# Designing a minibinder for a DUF7480 domain-containing protein from Erwiniaceae

Target: MKNNKRDSRAMRKLSSAALIIASTMLAGCAHQQAGQSQVYRTYAKVVANKVCITLPHLHSGEKLFSIYISERGNPDRFIIRQYPWQKGKYQAAVAGKCVNDFNFPYVIGRGYDVAIQVADPAVATISGATQGRVYSGAFALWRAGQKLHVVPVI

Starting binder: DNDFYRLSAAESRRLARAILEEYGVIDPDDLESALVLISKDGREAVVFYQSRRGGRRSQLALNVRLPQ

Folding the sequences together gives this model.
Amino acid sequence: MKNNKRDSRAMRKLSSAALIIASTMLAGCAHQQAGQSQVYRTYAKVVANKVCITLPHLHSGEKLFSIYISERGNPDRFIIRQYPWQKGKYQAAVAGKCVNDFNFPYVIGRGYDVAIQVADPAVATISGATQGRVYSGAFALWRAGQKLHVVPVI
Amino acid sequence: DNDFYRLSAAESRRLARAILEEYGVIDPDDLESALVLISKDGREAVVFYQSRRGGRRSQLALNVRLPQ
Repeated sequence: MKNNKRDSRAMRKLSSAALIIASTMLAGCAHQQAGQSQVYRTYAKVVANKVCITLPHLHSGEKLFSIYISERGNPDRFIIRQYPWQKGKYQAAVAGKCVNDFNFPYVIGRGYDVAIQVADPAVATISGATQGRVYSGAFALWRAGQKLHVVPVI
Repeated sequence: DNDFYRLSAAESRRLARAILEEYGVIDPDDLESALVLISKDGREAVVFYQSRRGGRRSQLALNVRLPQ
């Protein structure tokens, strides 16, 4: 019956359910990432006047596998690189240490999305494929005088 | 100087669903989003994906060899 009220195209509908869902989605982004989800965040900061991306809460034995960096608003400006472990040179994933971003050419005033794959190659194989955890994050670069600033973004 | 080509969102979702189902990694109905990267020689894929099950979201990546 009241479902006829979606109906209530005239008004309403919809409205209440849509608003609740939308509000949950907005608060849910923070909520799902903080309380309900297994989503891991990169942190970006400035070290020696350069962007430094770090990974908190790494698990024992995890190695860096790949990095993806994309400029917001400019989809052709991206990198995707594998860390060179093919020659038996696994790069250790160290919590709090700046990851190698392959000197990505960041531009002041622009925003970036980052995804970094980590995995423990000894235990990460599923049917001959390697599964890993992903750290993700987004940030913008600003300049205040001569100082570079990194600001988290959504 | 990228190691991979990036697929579009639509292509990524279609290929990721097939790969993840084939490898039994997740229930394909749990796939929320994906980004698929294909190596320049076409032999390897990296699948970044998000899945949702029971309100819990997970963010993972899978490296696979592609059939020739």

All structures and outcomes here are a model's predictions, and none has been checked by experiment.

## 1. L62->K

Q: Binder L62, on strand 4, rests against target A129 and Q131. What happens if it becomes lysine?

A: The design ranks worse, and the starting binder stays. K62 keeps A129 but loses Q131, and nearby binder V64 comes away from A129. A flexible, charged side chain probably covers this patch less well than leucine.

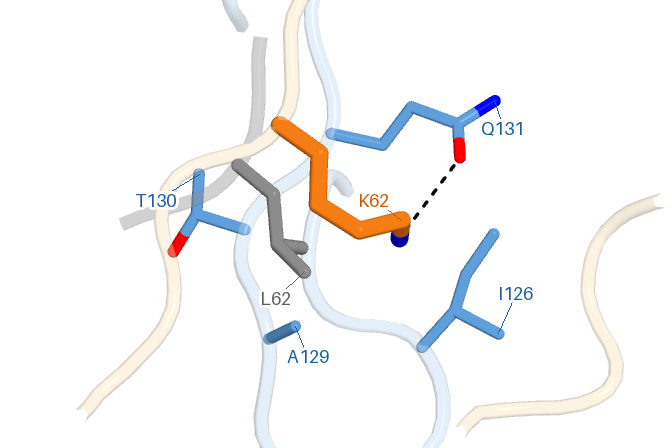
L62->K near target A129 and Q131, with the old side chain gray, the new one orange and target residues blue. Here and below, any dashes link polar atoms that lie close in one sampled model; the text follows the consensus of the predictions, so the two can differ.

## 2. N63->S

Q: Binder N63, also on strand 4, hydrogen-bonds to target Q117 and pairs its backbone with that of T130. How does a shorter polar residue fare?

A: Serine is more likely to bind, by the model, and this becomes the best design so far. S63 keeps both interactions, while the binder repositions and its R57 leaves target V39. The contacts do not explain the gain, though serine may reach Q117 with less crowding.

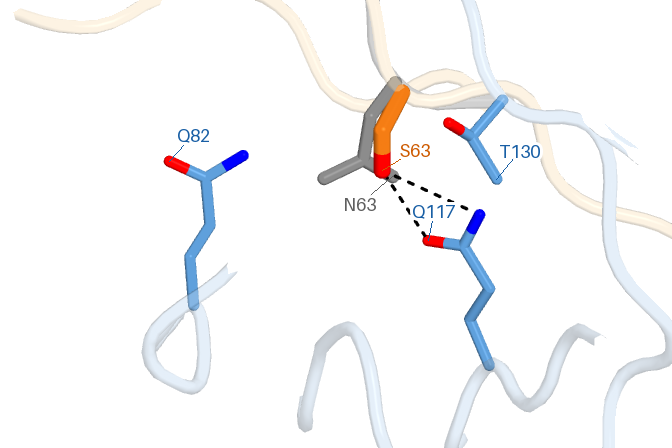
N63->S near target Q82, Q117 and T130, with the old binder laid onto the new pose.

## 3. F48->E

Q: Binder F48, on strand 3, now lies against target Y68, I80, A115 and V134. What does glutamate do there?

A: The calculation strongly disfavors it, so F48 stays. E48 touches and hydrogen-bonds to target Q117 but gives up the ring's partners. The binder moves, its D3 gaining a salt bridge to target R81 and its Q59 losing a backbone bond to target V134. The new polar contacts apparently cannot pay for replacing a ring with a charge on a largely nonpolar surface.

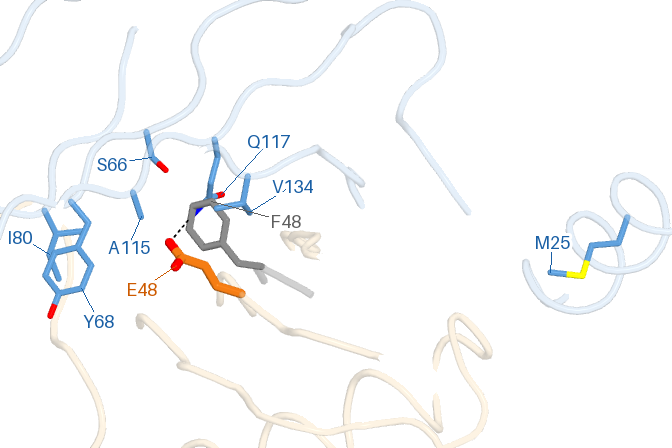
F48->E among target Y68, I80, A115, Q117 and V134.

## 4. P67->L

Q: Binder P67 sits in a loop near the chain's end, with no lasting target contact. Does leucine there matter?

A: The ranking hardly moves, and proline is kept. L67 makes no lasting contact either. The binder settles differently, gaining a hydrogen bond from its E44 to target Q82 and losing one from its Q59 to target S136, among other exchanges that seem to cancel.

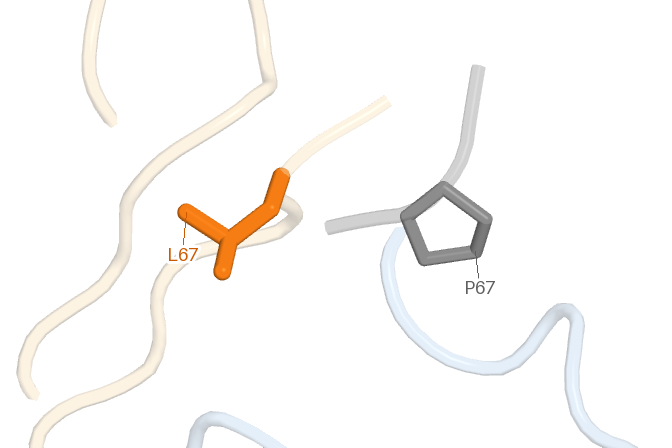
P67->L, with the old binder laid onto the new pose and no target residue close enough to draw.

## 5. A61->L

Q: Binder A61, on strand 4, touches target Q117 and pairs its backbone with G132. What follows from enlarging it to leucine?

A: The design ranks far worse and is dropped. The model cannot place this binder reliably, so there are no new contacts to interpret. Plausibly, the paired backbones leave room for only a small side chain.

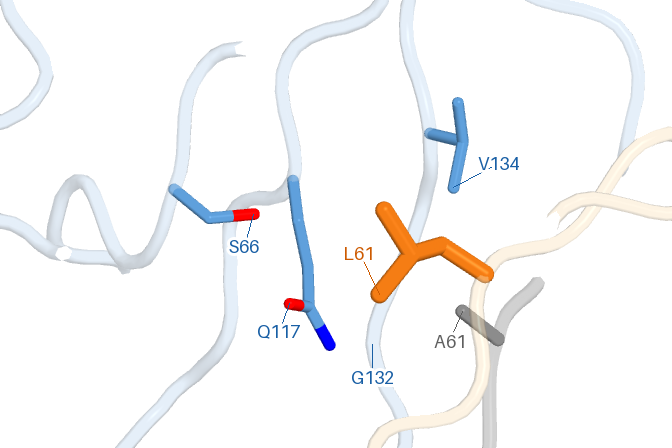
A61->L near target S66, Q117, G132 and V134.

## 6. R56->E

Q: Binder R56, on strand 4, leans on target loop residues Q36 and Q38. What if its charge is reversed?

A: The calculation has no real preference, so R56 remains. In a shifted complex, E56 loses Q36 but touches and hydrogen-bonds to Q38. Glutamine is neutral and can both donate and accept hydrogen bonds, which may explain why either charge serves.

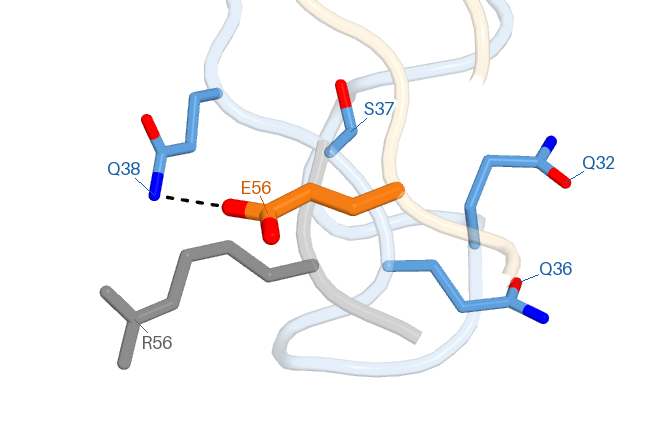
R56->E beside target Q36, S37 and Q38.

## 7. V46->I

Q: Binder V46, on strand 3, contacts target Q82. Isoleucine adds one carbon; what is the effect?

A: The calculation favors the change, making this the best design so far. I46 reaches target I80 as well as Q82. As the binder adjusts, its R57 regains target V39, and its Q59 gains a backbone bond to target Q38 while losing contact with V134. The extra carbon probably fills space near I80 while preserving the branched shape that suits a strand.

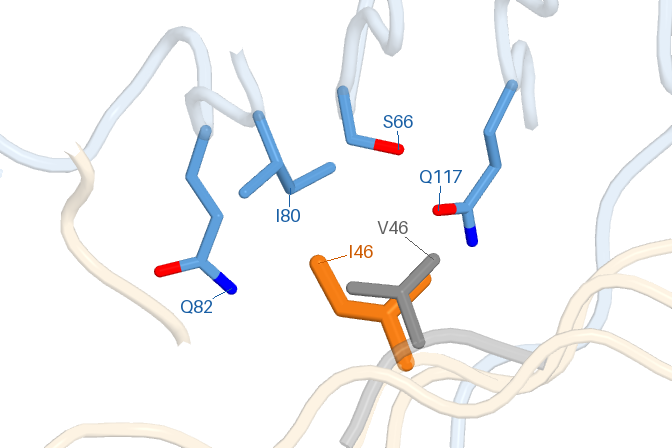
V46->I near target I80 and Q82.

## 8. E22->R and L60->R

Q: Binder E22, on helix 1, has no lasting target contact, and binder L60, on strand 4, only grazes target M25 and the stretch from Q131 to V134. What if both become arginine?

A: The pair ranks better and is carried forward. R22 still makes no lasting contact, whereas R60 lies along target Q131 and hydrogen-bonds to the backbone of G132. Binder D3 gains a backbone bond to target I80 and a salt bridge to R81, although binder I46 loses target I80 and binder F48 loses target Y68. Arginine's reach and hydrogen-bond donors seem to suit the polar surface near position 60, but neither change is tested alone, so neither can take the credit.

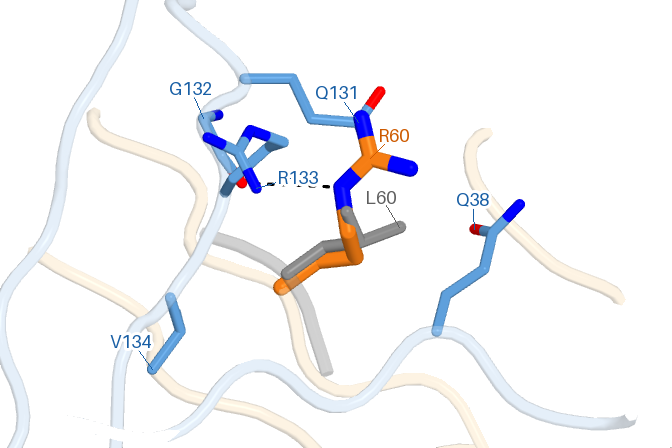
L60->R near target Q131, G132, R133 and V134.

## 9. S63->R

Q: Binder S63 hydrogen-bonds to target Q117 and pairs its backbone with T130. How does arginine compare here?

A: By the model, this design is much less likely to bind, and serine stays. R63 keeps the backbone pairing but abandons Q117, reaching target F65 and hydrogen-bonding to Q82. The binder is displaced, its N2 losing contact with target I80 and its R6 no longer resting against target Y68. With serine ahead of asparagine and arginine far behind, the site appears to prefer a short side chain.

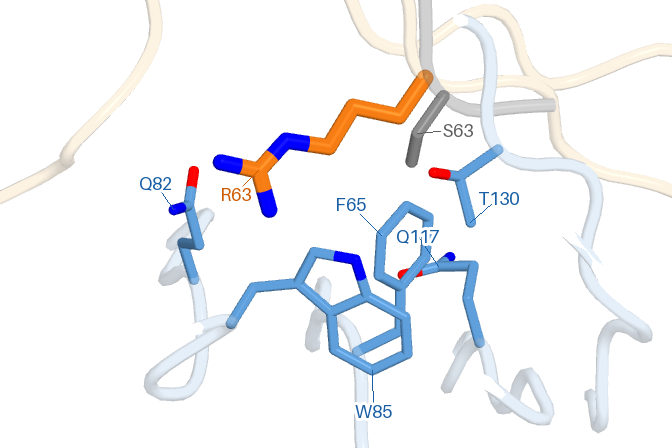
S63->R among target F65, Q82, Q117 and T130.

## 10. R65->K

Q: Binder R65, on strand 4, only brushes target G128. Does swapping one positive residue for another register?

A: The two rank about equally, and R65 is retained. K65 has the same faint contact with G128, so the position probably contributes little with either residue.

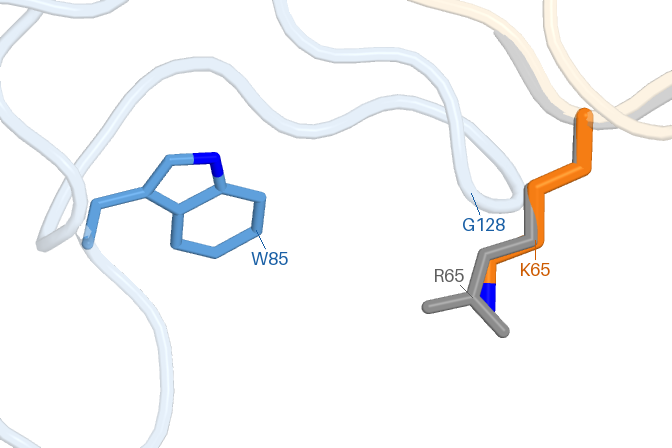
R65->K near target W85 and G128.

## 11. L35->V

Q: Binder L35, on strand 2, sits against target Y68. What comes of shortening it to valine?

A: The change is disfavored by the calculation and is not kept. V35 still touches Y68 and adds target I20, while binder F48 regains Y68 and binder D1 loses a hydrogen bond to target R81. These contacts give no clear explanation; leucine's longer reach may simply fit the tyrosine better.

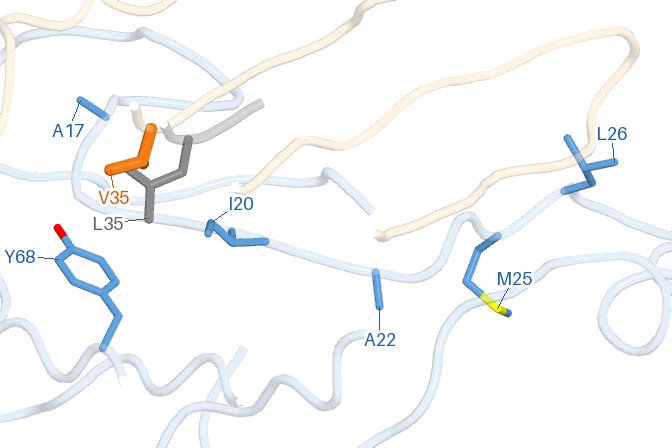
L35->V near target I20, M25 and Y68.

## 12. S33->A

Q: Binder S33, on strand 2, makes no consistent target contact. What does removing its hydroxyl do?

A: Predicted binding is essentially unchanged, and S33 stays. A33 just skims target M25, and binder D1 loses its hydrogen bond to target R81. The hydroxyl seems to matter little. That bond is also lost in round 11, so its loss alone is unlikely to explain the drop there.

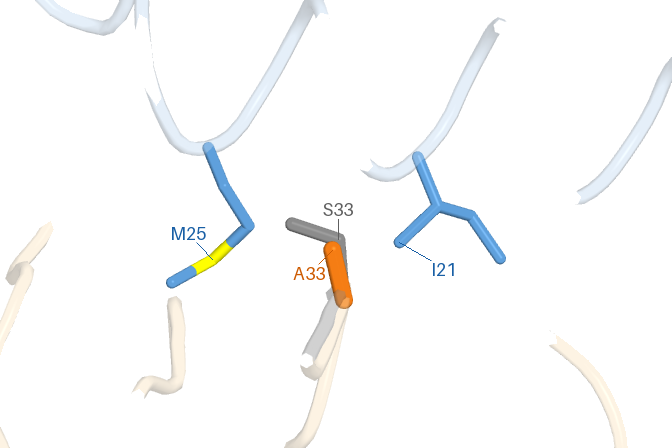
S33->A near target I21 and M25.

## 13. F48->M and R57->S

Q: Binder F48 now covers target A115, Q117 and V134, while binder R57, on strand 4, touches target V39 and pairs its backbone with Q38. How do methionine at 48 and serine at 57 fare together?

A: They rank far worse, and both are discarded. M48 retains only A115, and S57 keeps the backbone pairing but loses V39. The binder also shifts, its N2 no longer resting on target I80. Lost packing is the likely cause, but the blame cannot be divided between the changes.

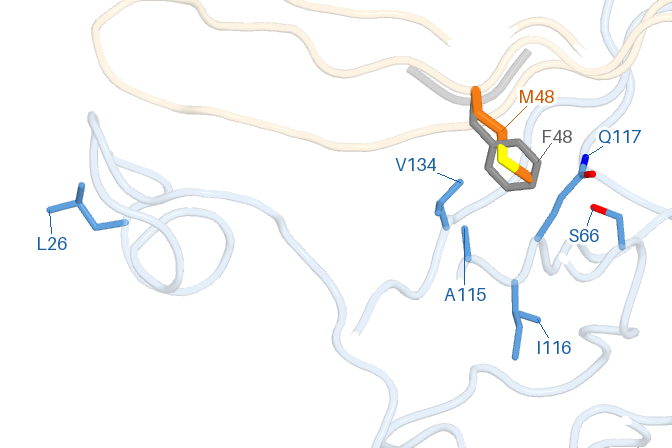
F48->M near target A115, Q117 and V134.

## 14. F48->V and G55->R

Q: Binder F48 spans target A115, Q117 and V134, and binder G55, in a loop, has only a glancing contact with target Q32. What about valine at 48 with arginine at 55?

A: The model finds this pair far less likely to bind, so the best design so far stands. V48 scarcely reaches V134, and R55 only grazes target Q36 and S37. Binder N2 again loses its packing against target I80 as the complex rearranges. Valine is probably too short to replace the ring, although losing glycine's flexibility could also contribute.

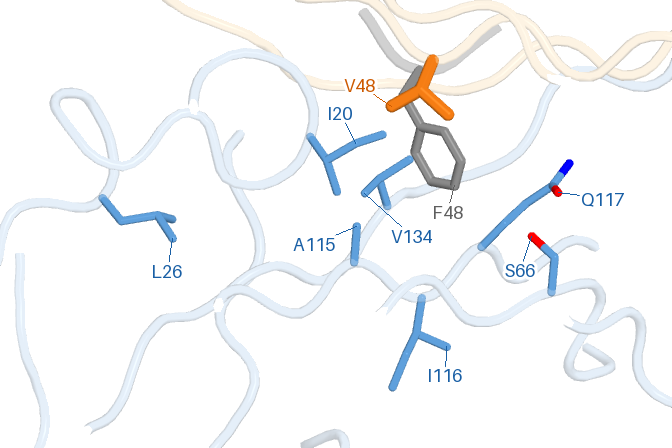
F48->V near target A115, Q117 and V134.

## 15. D3->K and F48->H

Q: Binder D3, in the opening loop, forms a salt bridge with target R81 and hydrogen-bonds to the backbones of I80 and Q82. Binder F48 contacts target A115, Q117 and V134. What happens with lysine at 3 and histidine at 48?

A: The combination is heavily disfavored by the calculation and is set aside. K3 retains only a faint contact with target I80, and H48 skims target S66 and A115. The binder moves, and its D1 takes over the salt bridge to R81. Lysine may be repelled by that arginine, and histidine's smaller, polar ring may suit the patch poorly; either could account for the drop.

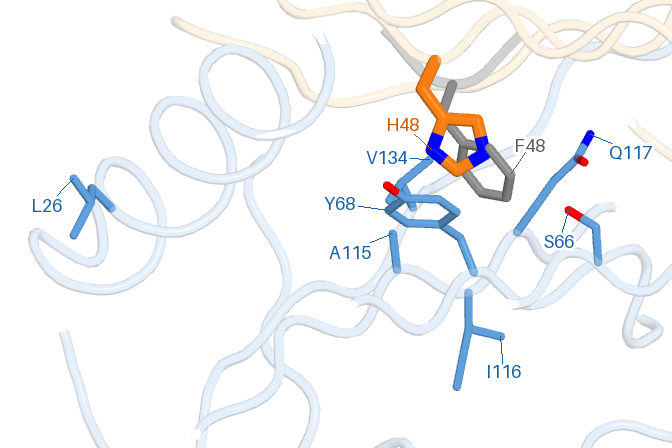
F48->H near target S66, A115, Q117 and V134.

## 16. A61->M

Q: Binder A61 touches target Q117 and pairs its backbone with G132. What does methionine, long but flexible, do here?

A: It ranks far worse, and alanine stays. M61 keeps those contacts and adds target F65, but the binder is repositioned. Its E44 and I46 gain contacts, while its N2 and D3 loosen their hold on target I80 and R81. Taken with leucine in round 5, this suggests that bulk at 61 disturbs the wider fit.

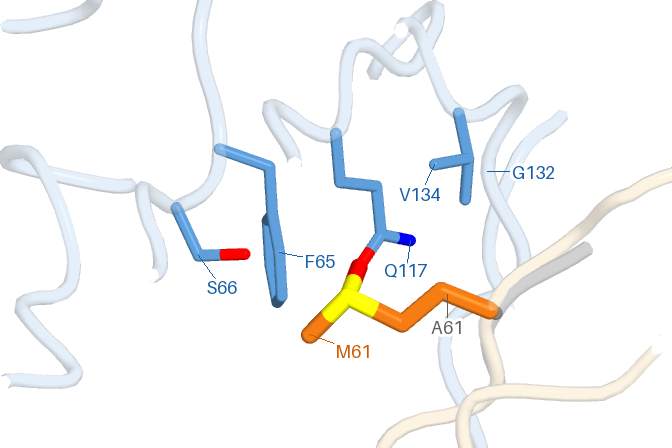
A61->M near target F65, Q117 and G132.

## What this target wants from a binder

The best design overall comes from round 8 and carries E22->R, V46->I, L60->R and N63->S. It ranks far better than the start, and the model is confident of its interface.

Final binder: DNDFYRLSAAESRRLARAILERYGVIDPDDLESALVLISKDGREAIVFYQSRRGGRRSQRALSVRLPQ

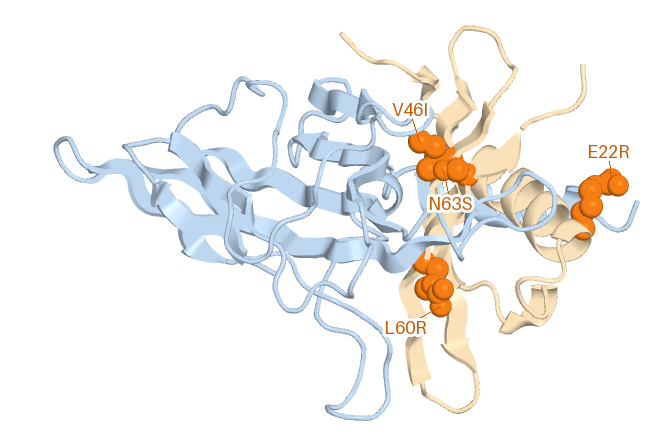
The whole final complex, with the target pale blue, the binder pale orange and side chains that differ from the start as orange spheres.

The predictions favor a binder whose strand 4 pairs with the target's backbone at Q38, T130 and G132. Along that strand, they prefer alanine at 61, a short polar residue at 63 to meet target Q117, and leucine over lysine at 62. Arginine at 60 adds a hydrogen bond, though it is favored only in company with R22.

Beside the strand, the model favors nonpolar packing: binder F48 over target A115, Q117 and V134, binder I46 near target I80 and Q82, and binder L35 against target Y68. Every design lacking F48 ranks far worse, although only glutamate is tried alone. Binder N2, D3, F4 and R6 hold the target from F78 to Q82, with the acidic D3 facing R81, but their individual importance is not isolated.

The predictions argue against bulk at binder positions 61 and 63, against giving up the phenyl ring at 48, and against shortening L35. Positions 33, 56, 65 and 67 tolerate the changes tried. Added contacts are no guarantee of a better ranking, as R63 and M61 show: each reaches new partners while the binder loses its hold elsewhere.